Designing a nanobody against a halobacterial SRPBCC family protein

The binder covers a mixed surface on its target, an SRPBCC family protein from Halobacteria. Aromatic side chains on strands lie between proline-rich loops and a helix bearing both acidic and basic residues. The binder is a 112-residue nanobody, numbered sequentially along its chain rather than by an antibody scheme.

Target sequence: MDEPAAPIDEPALEAIRDLAQTHSLVNRIQTEQTGSTLSLLIVDLDRDRYPDQVADVRLEIQWYRNDDYNFHYVEHQSSNRVWQCRWDRHPNSHTTRAHFHPPPDASAADAVADQPPDRHPSALFTRTMANARDRISDLWETVE

Starting nanobody: EVQLVESGGGLVQAGGSLRLSCVASGITSSVKYMAWYRQPPGNERDWVATIFLRQIFYADSVKGRFTVSRDNAKNTLYLQMNSLEPEDTATYYCWDIAQQIWGQGTLVTVSS

In silico complex, binder last:
């Protein structure tokens, strides 16, 4: 059974936003609020780095004071298909607290155990951006 | 049209090692989004490991004993299995996450 949600860790999200602002793959950063509290960070990636089959790409990020998190990578492809995966940390009855939802659908049923190297916001953001860079390389290989 | 062919299974004594291979054939290069599953006799298929780009995820039951690797040039995924135990006895399958296809399986039998 899920424990009560911890509050959003605004300083952690601000630290991630600061890293994202200087990252070469990042085009734009948006924030969402719940009331007056920052609740979601949206990082739009530079689609010009992607082949044309990807029309739009973003990373949606939440971080909580108990070090639970959600990093959701979403490609909207020009075929109107969505390709997505998600790195999560929260209680889960079927796998470890830290877990990964594989592409293409990031479905709950497909979650697998994750062993993140560090539970620090900047480390998880850096890992996620490294995966995005590898994804870009993989996509360009299929174009050739 | 992608086909997955596993090999390397066999009979091994407890404590031994085996290396399984999964060769992906066809037009697409898919070894960057793959998984290993196993099905013990009379049981359901169990997740073993997943490779997603540079990340590799392991089930707790195999972590530290099994290692996934790949050879992109040969379009081949490997599963190195060390310190094998009788409960590792199963048919091992590779799974292409993107194409949603299974290989034919390779049987591993670990005797005590």
């Amino acid at each position: 059974m899920d424990e009560p949600a911890a509050p959003i860790d605004e300083p952690a999200l601000e630290a991630i936003r600061d890293l994202a602002q200087t990252h070469s793959l990042v085009n734009r950063i948006q924030t969402e609020q719940t009331g007056s509290t920052l609740s979601l960070l949206i990082v739009d990636l530079d689609r010009d780095r992607y082949p044309d089959q990807v029309a739009d790409v973003r990373l949606e990020i939440q971080w909580y004071r108990n070090d639970d998190y959600n990093f959701h990578y979403v490609e909207h492809q020009s075929s109107n298909r969505v390709w997505q995966c998600r790195w999560d940390r929260h209680p889960n009855s079927h796998t470890t607290r830290a877990h990964f939802h594989p592409p293409p659908d990031a479905s709950a049923a497909d979650a697998v155990a994750d062993q993140p190297p560090d539970r620090h916001p900047s480390a998880l953001f850096t890992r996620t951006m490294a995966n995005a860079r590898d994804r870009i390389s993989d996509l360009w290989e299929t174009v050739e | 049209e992608v086909q997955l062919v596993e090999s390397g299974g066999g009979l091994v004594q407890a404590g031994g090692s085996l290396r399984l291979s999964c060769v992906a054939s066809g037009i697409t290069s898919s070894v960057k989004y793959m998984a290993w599953y196993r099905q013990p006799p009379g049981n359901e298929r169990d997740w073993v490991a997943t490779i997603f780009l540079r990340q590799i995820f392991y089930a707790d039951s195999v972590k530290g004993r099994f290692t996934v690797s790949r050879d992109n040039a040969k379009n081949t995924l490997y599963l190195q299995m060390n310190s094998l135990e009788p409960e590792d006895t199963a048919t091992y399958y590779c799974w292409d996450i993107a194409q949603q296809i299974w290989g034919q399986g390779t049987l591993v039998t670990v005797s005590s």

All structures and binding effects here are computed estimates that still await measurement. Each trial makes replacements in the baseline, the best nanobody so far.

Trial 1. Under R to K at position 54 and Q to K at position 100, predicted affinity moves upward. In CDR2, K54 keeps the arginine's salt bridge to target D134. In CDR3, the previously unengaged position 100 gains a salt bridge to target D105. That added charge pair is a plausible cause, though neither replacement is tested alone. Both enter the baseline.

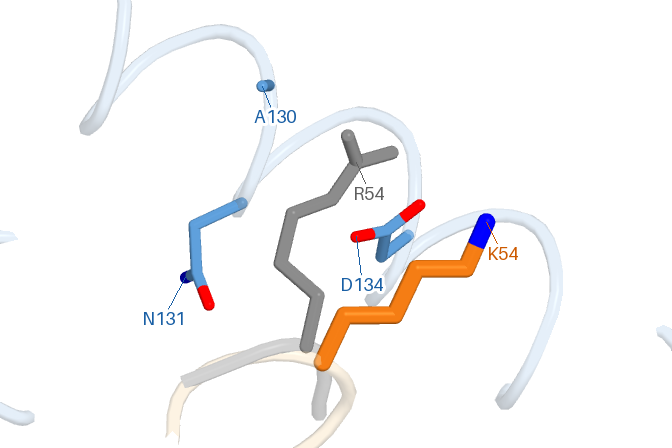
R to K at position 54 near target A130, N131 and D134, with the old side chain gray, the new one orange and target residues blue. Dashes in these pictures mark polar contacts in a single prediction; a bond that most other predictions lack is treated as absent in the text.

Trial 2. The variant with T to G at position 28, Q to L at position 55 and Q to K at position 99 is predicted to bind about as tightly as the baseline. Positions 28 and 99 make no steady contact. L55 trades hydrogen bonds to target W87 and N131 for packing against the same residues, apparently an even exchange. The baseline stays.

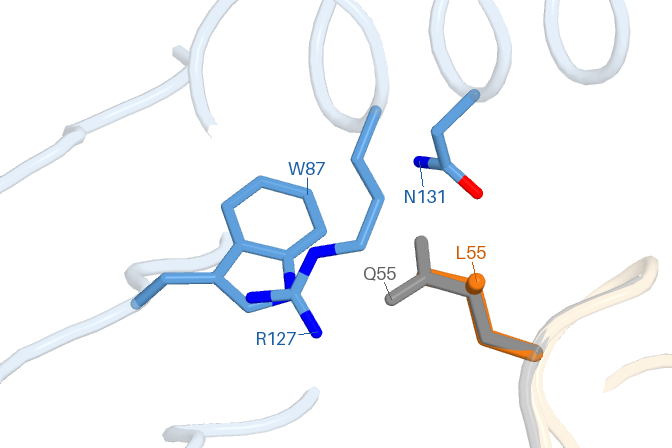
Q to L at position 55, beside target W87, R127 and N131.

Trial 3. For predicted binding, S to N at position 30 with K to N at position 32 is beneficial. These CDR1 replacements give up the lysine's salt bridges to target D138 and E141, but both asparagines hydrogen-bond to D138, which the serine only grazed. Short amides may suit this carboxylate better than a long, flexible lysine. Both are carried forward.

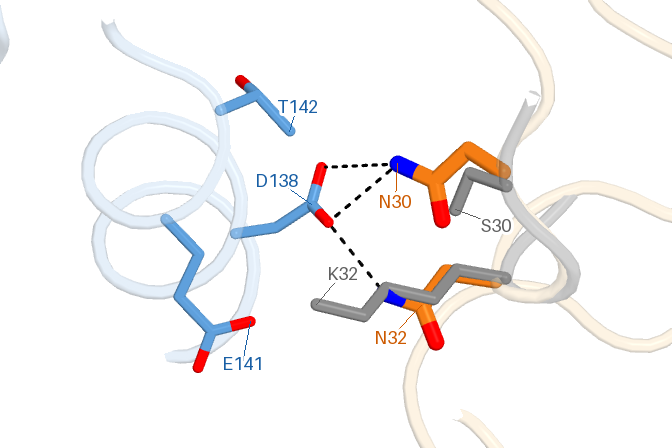
S to N at position 30 and K to N at position 32, near target D138, E141 and T142.

Trial 4. With T to G at position 28, F to Y at position 57 and A to L at position 98, modelled affinity rises. G28 remains out of contact. Y57 leaves target V112 and hydrogen-bonds to target W87 as binder Q55 lets go of it. L98 packs against target W83 and P103, where alanine merely brushed P104, so added hydrophobic contact may contribute. All three join the baseline.

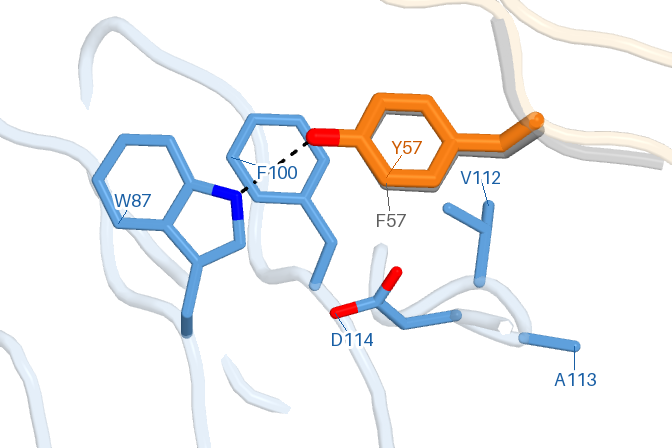
F to Y at position 57, among target W87, F100, V112 and D114.

Trial 5. The variant carrying Y to H at position 33, L to Y at position 53 and Y to G at position 58 is expected to bind less tightly than the baseline. H33 loses target W83 and R135, while binder F52 slips off target W83, C85 and W87. Y53 adds a hydrogen bond to target D138, and G58 keeps its backbone bond to target Q115. Lost packing on the strands may explain the drop. The baseline stays.

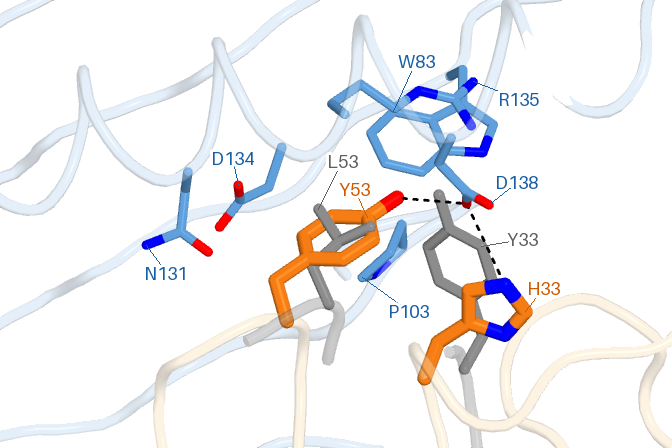
L to Y at position 53 and Y to H at position 33, near target W83, D134, R135 and D138.

Trial 6. L to F at position 53 with K to Q at position 100 is very harmful to predicted binding. F53 touches the same helix residues as leucine, although binder K54 loses its packing on target D134. Q100 cannot keep the lysine's salt bridge, which in this baseline goes to target D110. The missing charge, the bulkier ring or both could be responsible. Neither is kept.

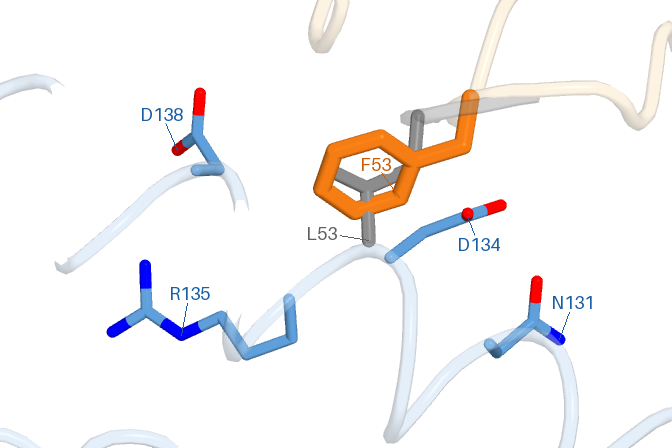
L to F at position 53, beside target D134, R135 and D138.

Trial 7. Under F to K at position 52 and Q to E at position 55, predicted affinity falls sharply. The variant has no reliable docked position. Binder F52 normally nestles among target W83, C85, W87, F100, P103 and N131, a largely nonpolar pocket where a charge would probably be costly. The effect of E55, replacing a contact with target R127, cannot be separated. The baseline stands.

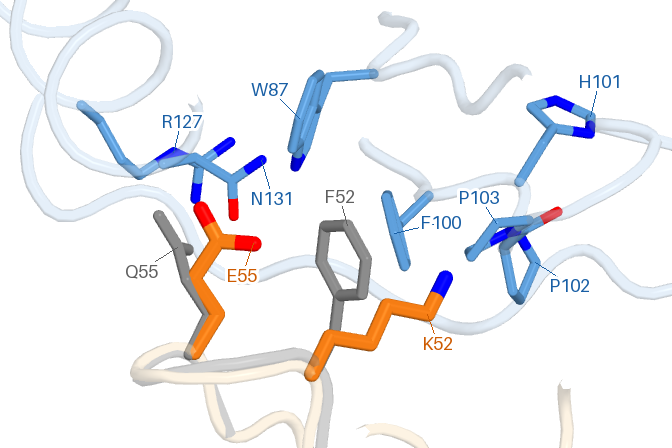
F to K at position 52 and Q to E at position 55, laid onto the earlier pose near target W87, F100, P103 and R127.

Trial 8. With V to T at position 31, I to T at position 56 and Y to F at position 57, the modelled complex is about as tight as the baseline's. Positions 31 and 56 stay out of steady contact. F57 regains target V112, and binder Q55 takes back the hydrogen bond to target W87. Either ring seems to serve, which points indirectly to L98 as the source of the gain in trial 4. Nothing is carried forward.

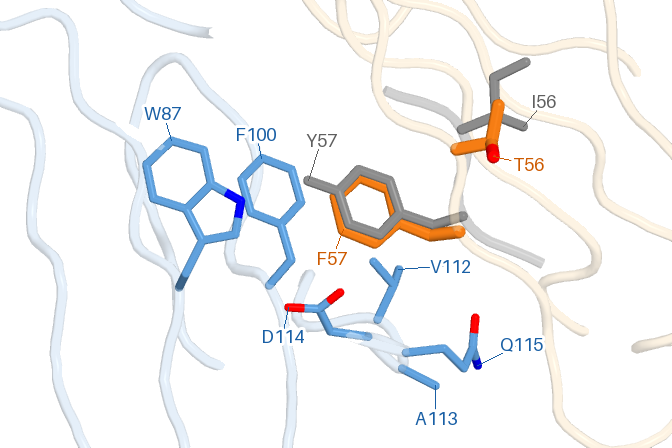
Y to F at position 57 and I to T at position 56, near target W87, F100, V112 and D114.

Trial 9. For predicted binding, Y to F at position 33 with I to T at position 97 is inconsequential. F33 loses hydrogen bonds to target R135 and D138 but still packs on W83 and D138, and adds P103. The ring therefore seems more important than its hydroxyl. T97, like isoleucine, only skims the target's proline loop. The baseline is unchanged.

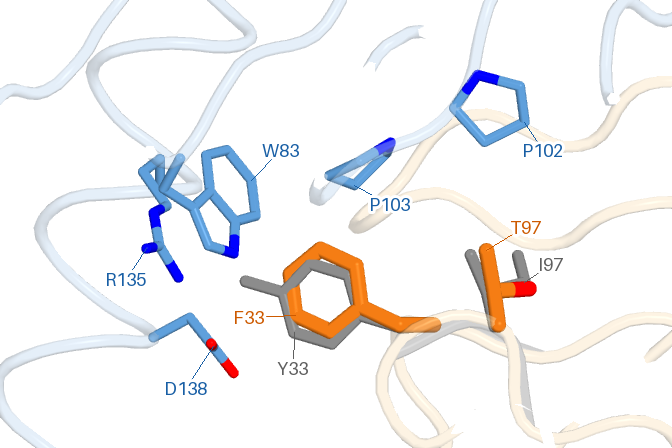
Y to F at position 33 and I to T at position 97, near target W83, P103, R135 and D138.

Trial 10. Under K to R at position 54 and L to Y at position 98, computed affinity moves downward. R54 preserves the salt bridge to target D134. Y98 keeps target W83 but shifts from P103 to P104. The larger ring may fit less well, though such similar contacts leave the cause unclear. Neither replacement is kept.

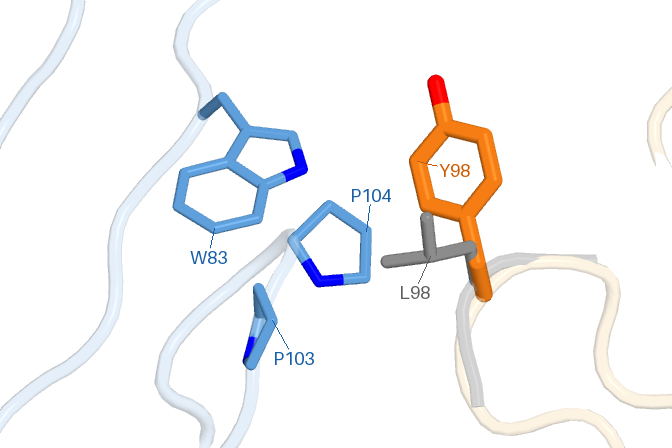
L to Y at position 98, beside target W83, P103 and P104.

Trial 11. The variant with T to V at position 50, Y to F at position 58 and I to L at position 97 should, by prediction, roughly match the baseline. V50 and L97 turn glancing contacts into packing on target V112 and P102, respectively, while position 58 loses its backbone hydrogen bond to target Q115. These changes may cancel, or each may matter little. The baseline stays.

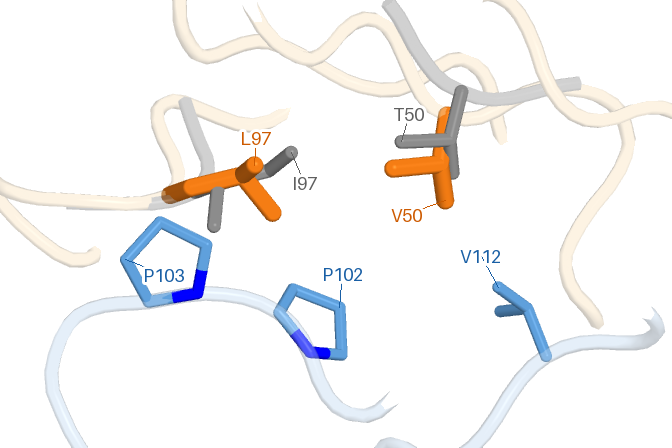
I to L at position 97 and T to V at position 50, near target P102, P103 and V112.

Trial 12. F to L at position 52 with Y to I at position 57 greatly harms predicted binding. L52 retains only target F100 from the pocket, and I57 leaves target W87, F100 and D114 for Q115. Binder N30 and Y33 also lose their hydrogen bonds to the helix. Hydrophobicity alone seems unable to replace these rings. Both replacements are dropped.

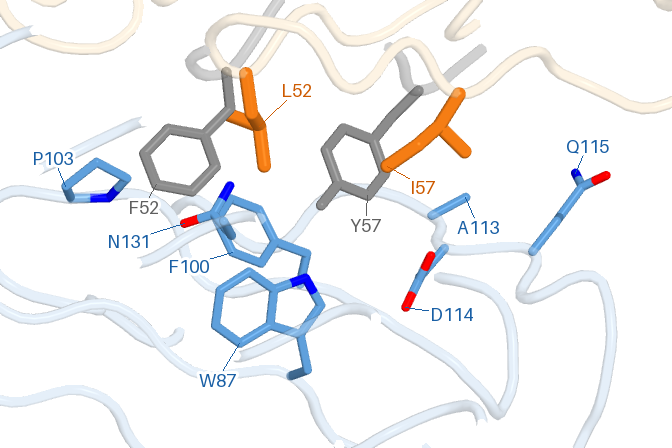
F to L at position 52 and Y to I at position 57, near target W87, F100, P103 and Q115.

Trial 13. Under Y to D at position 33 and F to I at position 52, expected affinity drops steeply. No dependable pose emerges, so new contacts are unknown. Both original rings packed on target W83, and an aspartate would bring negative charge near target D138. Either problem could unseat the binder. The baseline stands.

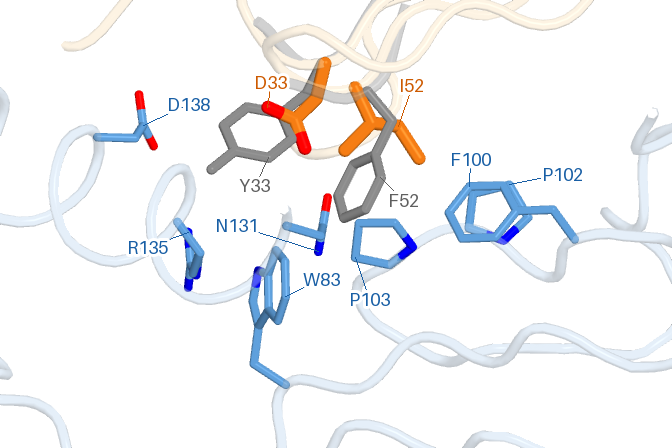
Y to D at position 33 and F to I at position 52, laid onto the earlier pose near target W83, F100 and D138.

Trial 14. The variant with K to F at position 54, Y to R at position 57 and I to V at position 97 is predicted to bind far less tightly than the baseline. F54 forfeits the salt bridge to target D134. R57 gains one to target D114, but leaves W87 and F100 and approaches the like-charged R127. These costs seem to outweigh both that bridge and the packing of V97 on target P103. None is kept.

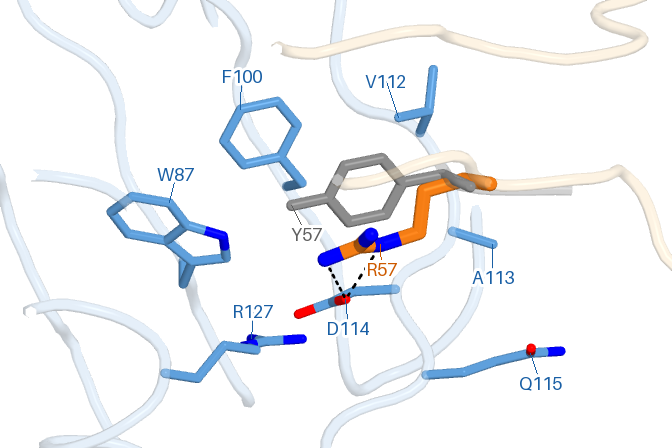
Y to R at position 57, near target W87, F100, D114 and R127.

Trial 15. For modelled binding, combining Y to R at position 33, T to V at position 50 and L to I at position 98 is harmful. R33 forms a salt bridge with target D138 but sits near the positive R135. V50 packs on target V112, while R33 and I98 both lose target W83. Repulsion and lost packing are plausible causes. The baseline stays.

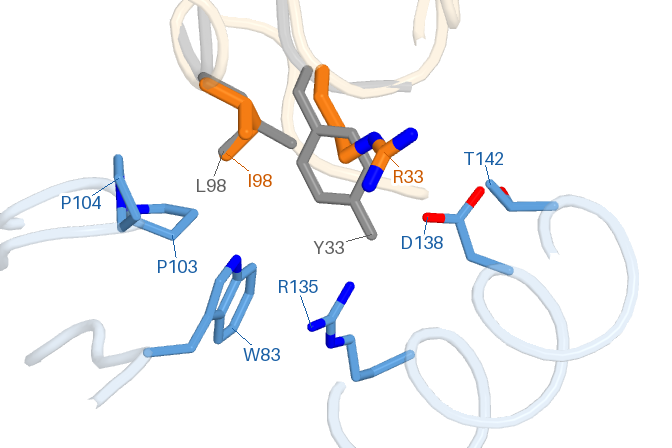
Y to R at position 33 and L to I at position 98, near target W83, P103, R135 and D138.

Trial 16. Under F to L at position 52, L to W at position 98 and K to S at position 100, predicted affinity falls a long way. The binder finds no convincing placement. It has lost its pocket-filling ring and the charge that paired with target D110, and gained bulk beside target W83. The blame cannot be divided, and none is kept.

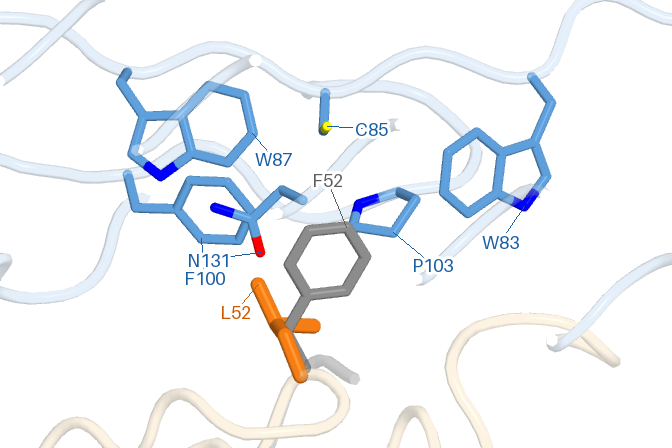
F to L at position 52, among target W83, C85, W87, F100, P103 and N131.

The best design is the one from trial 4, carrying G28, N30, N32, K54, Y57, L98 and K100. Its interface is modelled with confidence, and it is predicted to bind far better than the starting nanobody.

Final nanobody: EVQLVESGGGLVQAGGSLRLSCVASGIGSNVNYMAWYRQPPGNERDWVATIFLKQIYYADSVKGRFTVSRDNAKNTLYLQMNSLEPEDTATYYCWDILQKIWGQGTLVTVSS

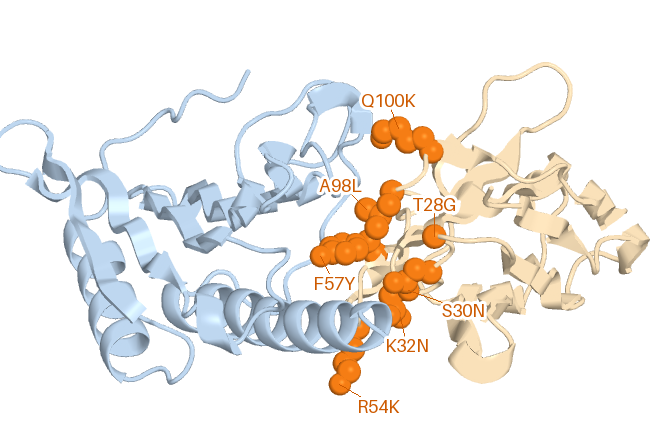
The final complex, with the target pale blue, the binder pale orange and side chains that differ from the start as orange spheres.

For this target, the predictions favor an aromatic core. Binder F52 fills the pocket around target W83, W87 and F100, and every variant lacking it fares far worse, though always alongside other replacements. Binder positions 33 and 57 appear to want tyrosine or phenylalanine, with leucine at 98 against target W83 and P103 and at 53 against the helix.

Around that core, the predictions favor asparagines at binder positions 30 and 32 for target D138, and lysines at 54 and 100 for target D134 and the acidic residues D105 or D110. They argue against charged or aliphatic substitutes for the core rings, bulkier rings at 53 or 98, and salt bridges that bring a positive charge close to target R127 or R135.